# Recognition of a haloacid dehalogenase domain hydrolase by a minibinder

The target is a haloacid dehalogenase domain protein hydrolase from Enterobacterales.

Target sequence: MNILFDLDGTIINSLPGISASLVYAIRQQGHAVDENRDITALVGPPMNSIVRTLLAPYGDNRVAETVNIYREHYGQHGLYNSVPYPEIQASLSQLKSNGHHLFVATSKRQMFAEKILVNLKLDSFFTDIMGTLADGSLDDKSQLLSALINKHTLDRKKTVMIGDRKEDIISAHNNGLFAIGVLWGYGSYDELRDHGADMYCQSPSQLCAQLEERGRGRQNH

Starting binder: HRRHRRDDDEEFEREFEEQLRQFLREFEQELRQLFRRFANSGSGSSPRRFRYQLRFFMRRYRRRFRQFIRFQLDEFERHRRRRRRR

The predicted pose of the binder on its target:
Amino acid sequence: MNILFDLDGTIINSLPGISASLVYAIRQQGHAVDENRDITALVGPPMNSIVRTLLAPYGDNRVAETVNIYREHYGQHGLYNSVPYPEIQASLSQLKSNGHHLFVATSKRQMFAEKILVNLKLDSFFTDIMGTLADGSLDDKSQLLSALINKHTLDRKKTVMIGDRKEDIISAHNNGLFAIGVLWGYGSYDELRDHGADMYCQSPSQLCAQLEERGRGRQNH
Amino acid sequence: HRRHRRDDDEEFEREFEEQLRQFLREFEQELRQLFRRFANSGSGSSPRRFRYQLRFFMRRYRRRFRQFIRFQLDEFERHRRRRRRR
């Protein structure tokens, strides 16, 4: 099968680095921000959306400038605070050994996603790593998935999306893909359920077993 | 009908226990790694970094435990609804 993974909140825990670089960027715009603010629920969408949300209480509309400050700091500092989730590398290895083709489909800027995966020595598991581009053309997750499917001529019936946020579910379904919601990342069970995730996974170590149970779900039998 | 109900209950309990064990294993692994990183820090390195990572660790597992419980409660309610319809 073809397996599309989200990155942040699915393969890697990147929240400390993202949070530090967001705090830096908002302080550079002149705002007093609590470095201990929990931004977990904001992570998943493209950075423009996150920054817009964080600037709104200050009445500040400088989204693009603040994103640029964020990306400079993140590229120099924040991305190095990313670690894989427990058991994720073993699960990726097992999936590849079972003959699956693995891909990354992320709202993170593609150059950062590639750098993180190279630094963590996880890049070789993936046939392709696709993220967002500087021109914004792939900021829409449905379009990003469509581009990945078309680039590799993927059979939609043999392709699944795995992610922790509603955008992963919505974009998968817009592309006719089965969607697995993971419960170890930044989203909530309720969010994934409310947007119609086809299946749920409690831990990375269960990914192979969950994929073999694809289409059965938790049914009355 | 009664035998099927008991078999369904046993399967539910086995799935819950397996998922709970896996949750606890991952918690233990990550906690050990956090303390190993702190214990192996060189001079001048990291009480601030350790406190920062500990804060994120605590937030992560509080949230993850909530998601585990929310999922299990929904599964339990589905199981109860199946039993009532029979």

All structures and outcomes here were computed, and none has been confirmed by experiment.

## The second helix and the target's loops

The first candidate carried Q19E and E30M in the binder's first helix, and R59I and R78A in its second. R59 had hydrogen-bonded to the backbone of target N36 and lain against N36 and D38. E30 had rested on target P86, while Q19 and R78 only grazed the surface. These mutations sharply lowered predicted affinity, and the starting design remained the running best. No reliable complex emerged, so the cause was uncertain, although isoleucine could not have supplied arginine's hydrogen bond.

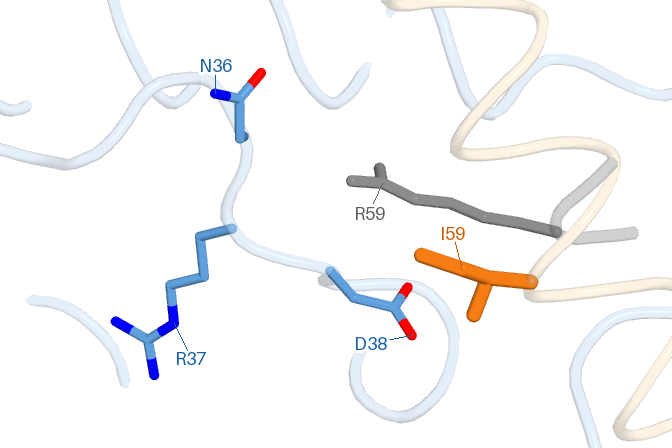
R59I near target N36, R37 and D38, with the old side chain gray, the new one orange and target residues blue. Only one of the repeated predictions is pictured each time, with dashes for its possible hydrogen bonds; the text follows the consensus of the predictions, so the two can differ.

Next came R55K, Q67N and H79L. R55 had hydrogen-bonded to target N36, Q67 had touched S188 and bonded to the Y189 backbone, and H79 had no stable partner. With these mutations, the binder was predicted to bind more avidly, and it became the running best. K55 kept the bond to N36, and L79 stayed unengaged. N67 bonded to the backbone of target L183, G187 and Y189. Its shorter amide probably fitted this loop better, although its contribution was not isolated.

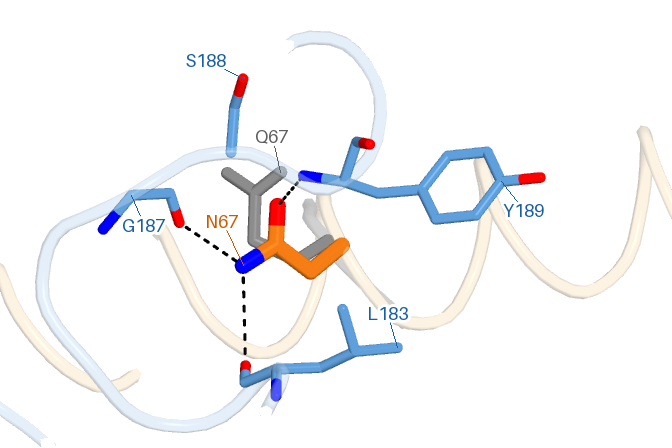
Q67N among target L183, G187, S188 and Y189.

K55N, R63T and R64E altered the binder's contact with target N36, the packing of R63 on T40 and Y186, and the hold of R64 on W184 and the Q202 backbone. The combination was predicted to be unfavorable for binding and was dropped. N55 lost its partner, T63 only brushed the surface, and E64 kept W184 but lost the hydrogen bond. Shorter side chains apparently fell short at 55 and 63, and a charged carboxylate cannot donate to a backbone carbonyl.

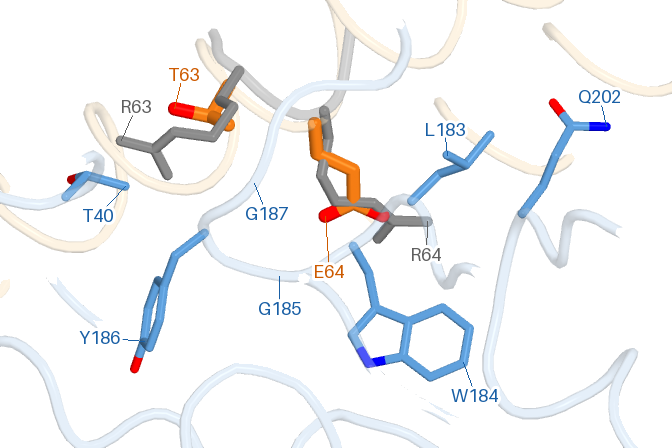
R63T and R64E near target T40, W184, Y186 and Q202.

Another candidate combined E26N, E30L and R63H. E26 had hydrogen-bonded to target S203, E30 had met P86, and R63 had reached T40 and Y186. These mutations strongly disfavored modelled binding and were rejected. N26 found no lasting contact, while L30 still met P86. H63 bonded to the backbone of target Y186 and G187 but left T40. Spanning T40 and Y186 may have mattered more than the new bonds.

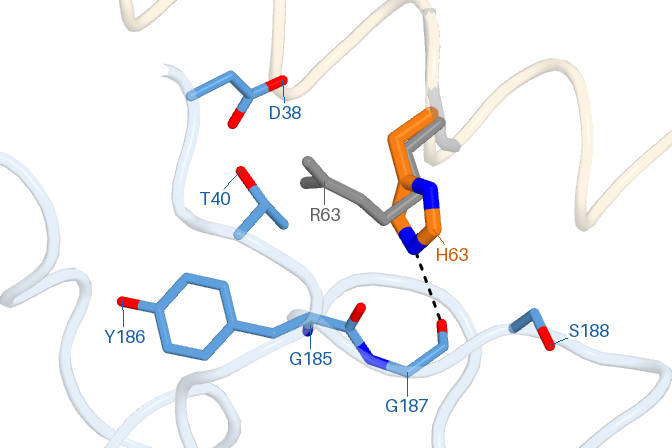
R63H near target T40, Y186, G187 and S188.

## The surface around W184 and Y189

E30M, R60L, R64Q and F71E were tried together. E30 had lain on target P86, R60 had skimmed Y85, and R64 had held W184 and Q202. F71 had nestled among L183, Y189, Y200 and Q202. The set lowered predicted affinity and was not kept. L60 gained packing on target Y85 and Y186, and Q64 bonded to the W184 backbone. E71 bonded to Q202 but lost Y200, and placing a charge on this largely nonpolar patch was probably costly.

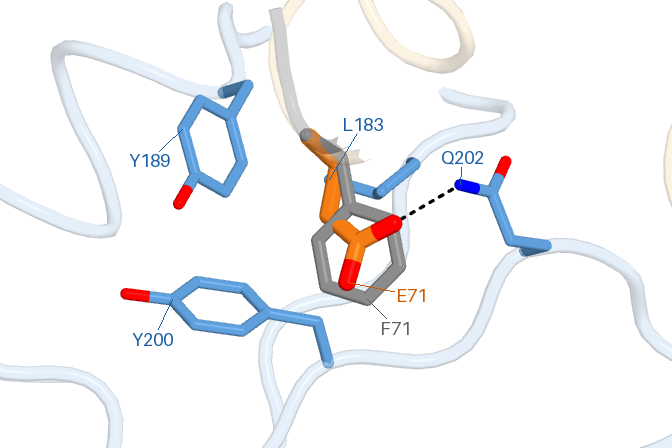
F71E among target L183, Y189, Y200 and Q202.

R64Y, R70D and Q72I followed. R64 had engaged target W184 and Q202, and Q72 had grazed Q202. R70 had lain on Y189 and formed a salt bridge with D190, close to the like-charged R193. With these mutations, the binder was expected to bind about as before, and the running best stood. Y64 kept arginine's contacts and added target L183, while D70 put a negative charge beside D190. Either gains offset losses, or the salt bridge was worth little.

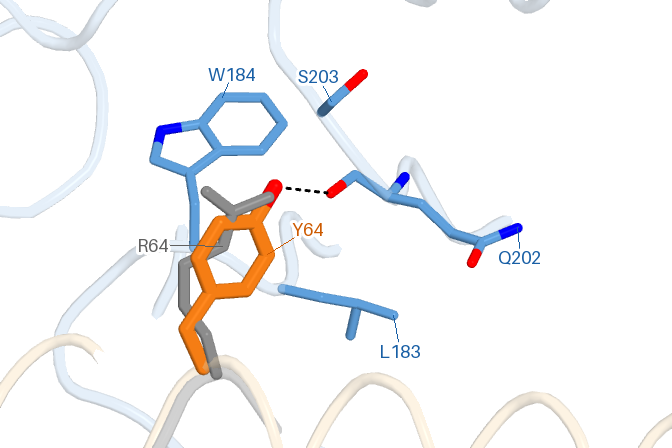
R64Y near target L183, W184, Q202 and S203.

The next candidate carried F56W, R59N and N67I. F56 had covered target L15, P16 and S19, R59 had engaged N36 and D38, and N67 had bonded to the backbone around G187. The combination was predicted to be highly unfavorable and was discarded. No dependable binding mode was found. Tryptophan may have been too large, and isoleucine lacks a hydrogen-bonding side chain, but neither explanation could be checked.

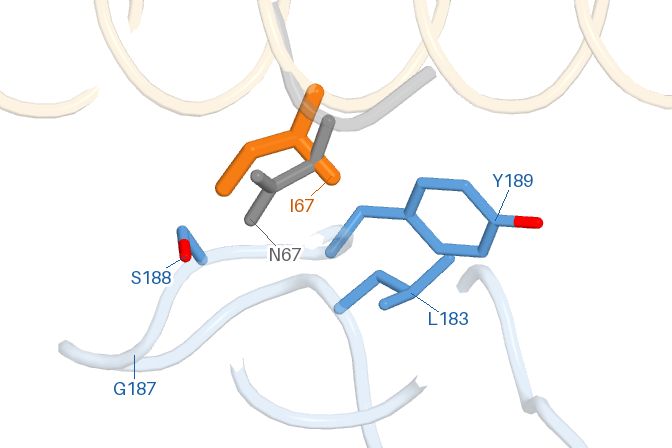
N67I beside target L183, G187, S188 and Y189.

E26N, R60N, R64H and Q72N changed both helices. E26 had bonded to target S203, and R64 had held W184 and the Q202 backbone, while R60 and Q72 made only glancing contact. These mutations favored modelled binding, and all were carried into the new running best. H64 kept the backbone bond and packed on target L183 and W184. N72 bonded to Q202, N26 settled on P86, and N60 remained marginal. Binder E15 and Q19 also gained bonds to target Q206 and S203. The benefit may have been shared, especially since E26N had also appeared in a rejected candidate.

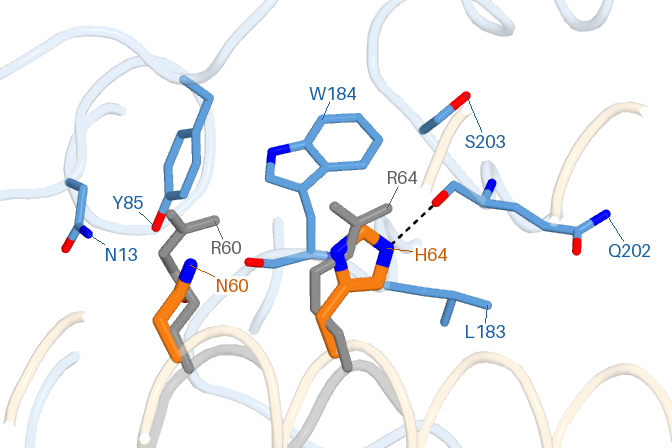
R64H and R60N near target Y85, L183, W184 and Q202.

## The D38 region and the edges of the interface

In the binder, R37M, R59I and R63K were then combined. R37 had been free, and R59 had engaged target N36 and D38. R63 now bonded to T40 and the G185 backbone while resting on Y186. The mutations reduced predicted affinity and were abandoned. M37 found target V83, but I59 made only fleeting contact and K63 retained just Y186. Positive charge alone seemed insufficient at 63, where arginine's broad guanidinium group could bridge separate loops.

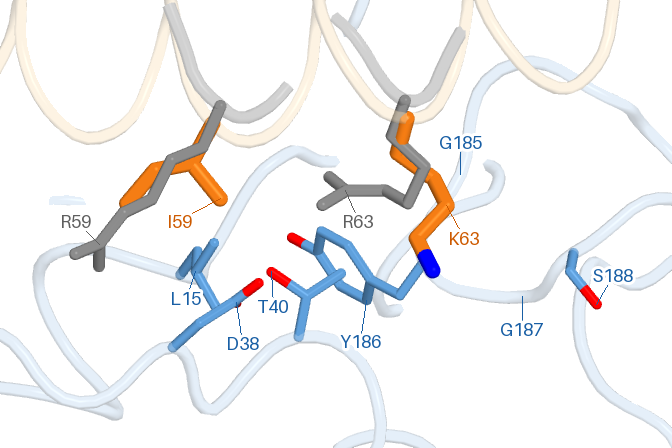
R63K and R59I near target D38, T40, G185 and Y186.

Q19I, E30M and R84A came next. Q19 had touched target Q202 and bonded to S203, E30 had met P86, and R84 had no steady partner. With these mutations, the binder was predicted to bind less avidly, and the running best was retained. M30 still met P86, but I19 scarcely reached Q202, and binder E15 and N26 lost their contacts. The first helix may have loosened without the amide at 19.

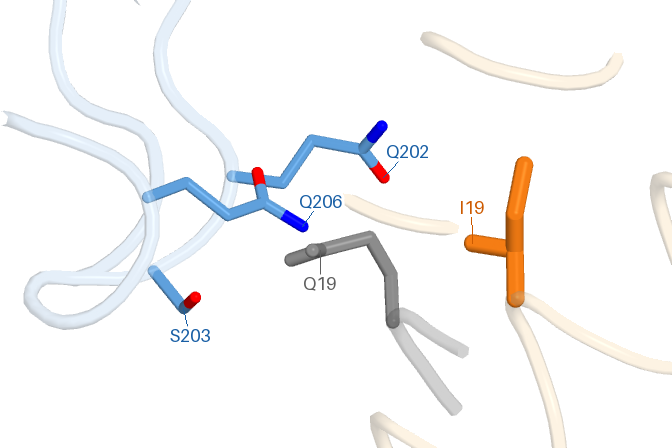
Q19I near target Q202, S203 and Q206.

One candidate joined Q53A, R70H, D74F and R82F. Q53 had bonded to target N81, and R82 had brushed H221. R70 and D74 had both lain on Y189 and formed salt bridges with D190 and R193, respectively, with D74 also hydrogen-bonding to Y189. The set was unfavorable for predicted binding and was dropped. H70 and F74 preserved packing, but those polar links vanished, as did the bond to N81. Since an earlier candidate had tolerated losing R70, the changes at 74 and 53 were likelier causes.

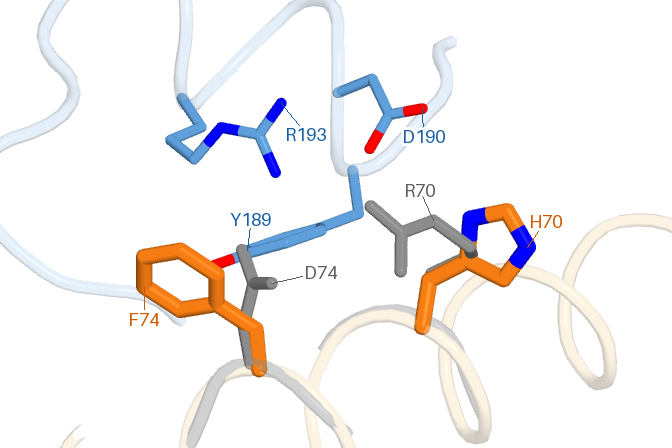
D74F and R70H beside target Y189, D190 and R193.

Q22R, Q53S, R59I and N60L were tested together. Q22 and N60 had been marginal, Q53 had bonded to target N81, and R59 to the N36 backbone. These mutations disfavored modelled binding and were not adopted. R22 bonded to target S205, L60 packed on L15, T40 and Y186, and I59 touched D38. The added contacts apparently failed to repay the lost bonds to N81 and N36.

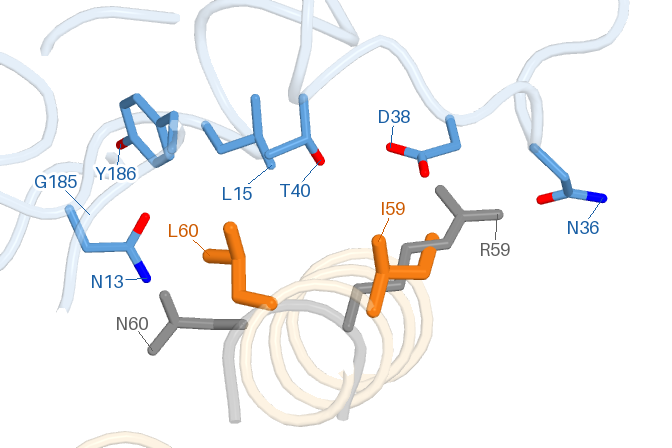
N60L and R59I near target L15, N36, D38, T40 and Y186.

The binder next received R37I, R59N, N67T and R82Y. R37 and R82 had contributed little contact, whereas R59 and N67 had bonded to the target's backbone. Predicted affinity fell steeply, and the candidate was rejected. N59 lost its hold, and T67 packed on target L183 and Y189 without hydrogen bonds. Threonine is polar, but its short, branched side chain probably could not reproduce asparagine's geometry.

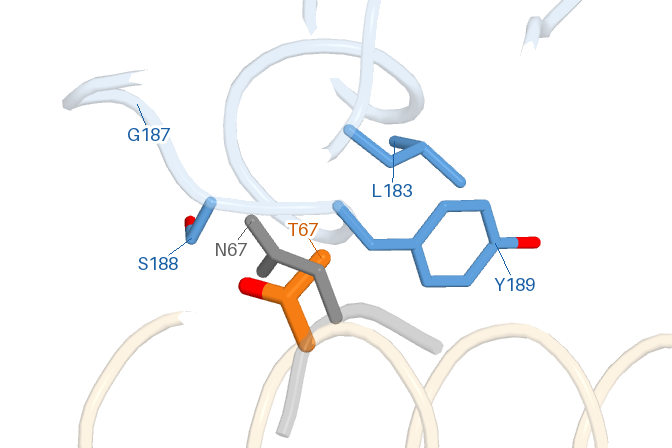
N67T among target L183, G187, S188 and Y189.

## The P16 patch and the L183–Y189 loop

Q22E, R32E and F56Y followed. Q22 had skimmed the target near E87, R32 had been free, and F56 had covered L15, P16 and S19. With these mutations, the binder was expected to bind less avidly, and the running best was unchanged. Y56 kept the packing and added a bond to target S19, so its contacts did not explain the decline. Neither new glutamate found a partner, and binder E15 and Q19 lost their holds, hinting at a disturbed first helix.

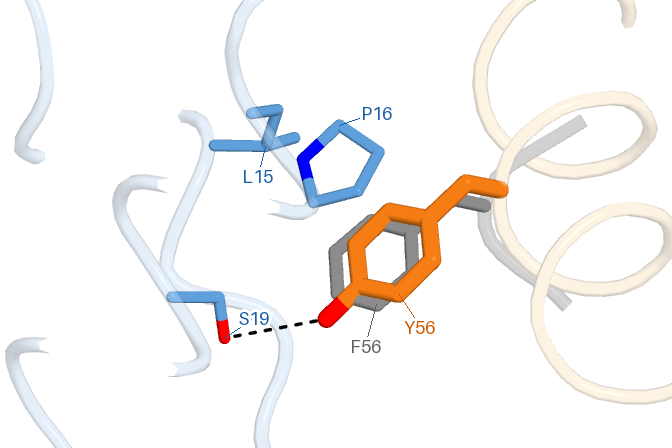
F56Y against target L15, P16 and S19.

Another candidate carried Q22N, N67Y, R70Y and F71Y. Q22 had been peripheral, N67 had bonded to the target's loop backbone, R70 had paired with D190, and F71 had filled the patch beside Y200. The combination was predicted to be very unfavorable and was discarded. Y71 kept phenylalanine's partners, but Y70 lost the salt bridge and Y67 made no backbone bonds. Ring packing at 67 seemed a poor substitute for the amide.

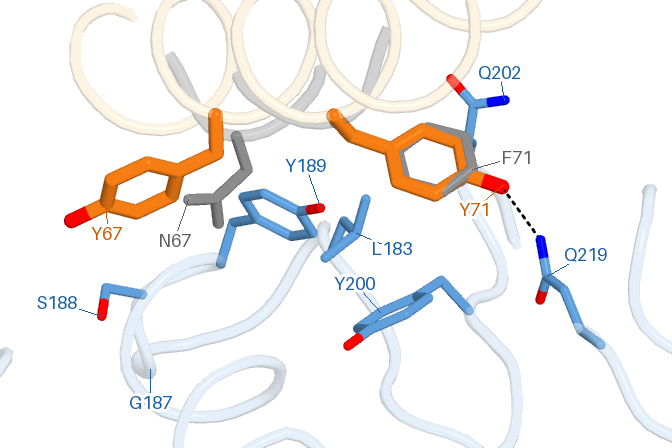
F71Y and N67Y near target L183, S188, Y189, Y200 and Q202.

N26F, N60Y and F71W each introduced a larger side chain. N26 had rested on target P86, N60 had grazed Y85, and F71 had met L183, Y189, Y200 and Q202. These mutations strongly disfavored modelled binding and were not kept. F26 spread over target Y85, P86, W184 and P204, and Y60 packed on Y85. However, W71 lost Q202 and binder N67 no longer packed on L183. The extra bulk may have unseated the helices.

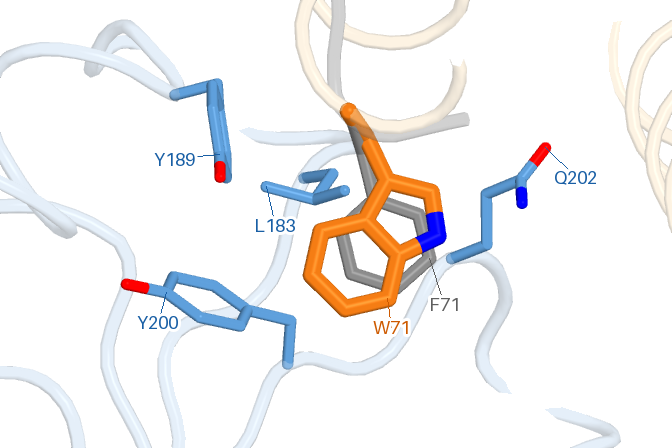
F71W among target L183, Y189, Y200 and Q202.

Q19Y, R48L and N67R were also combined. Q19 had engaged target Q202 and S203, R48 had formed a salt bridge with E35, and N67 had gripped the loop backbone. The mutations greatly lowered predicted affinity, leaving the running best in place. No credible complex was obtained. Arginine was plausibly too long for position 67, although the lost charge at 48 or the bulk at 19 could also have contributed.

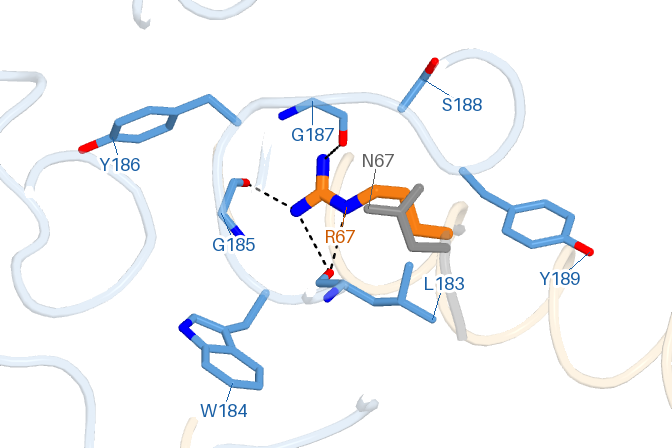
N67R beside the target loop from L183 to Y189.

## What the target wants from a binder

The best design carried E26N, R55K, R60N, R64H, Q67N, Q72N and H79L. Its interface was modelled with confidence, and its predicted binding was far better than that of the starting design.

Final binder: HRRHRRDDDEEFEREFEEQLRQFLRNFEQELRQLFRRFANSGSGSSPRRFRYQLKFFMRNYRRHFRNFIRFNLDEFERLRRRRRRR

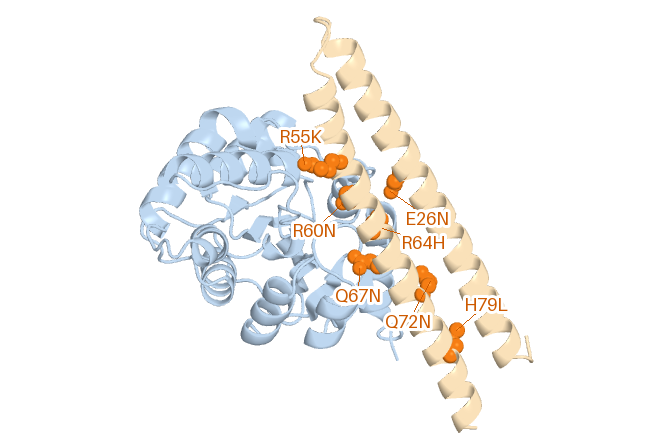
The final complex, with the target pale blue, the binder pale orange and side chains that differ from the start as orange spheres.

Because mutations came in groups, each preference remained an inference. The predictions favored an interface carried by the binder's second helix, with a compact amide, N67, bonding to the backbone of target L183, G187 and Y189. They favored long hydrogen-bond donors in R59, reaching N36, and R63, bridging T40 and Y186. Phenylalanine suited both 56, over L15 and P16, and 71, beside Y189 and Y200. A polar ring such as H64 suited W184 and the Q202 backbone.

Around this core, the predictions favored polar partners: binder Q19 for target S203, Q53 for N81, K55 for N36, N72 for Q202 and D74 for Y189 and R193. R70 appeared more negotiable. They argued against replacing N67, shortening R59 or R63, enlarging either phenylalanine, putting a charge at 71, or giving up the core's hydrogen bonds for extra nonpolar contact.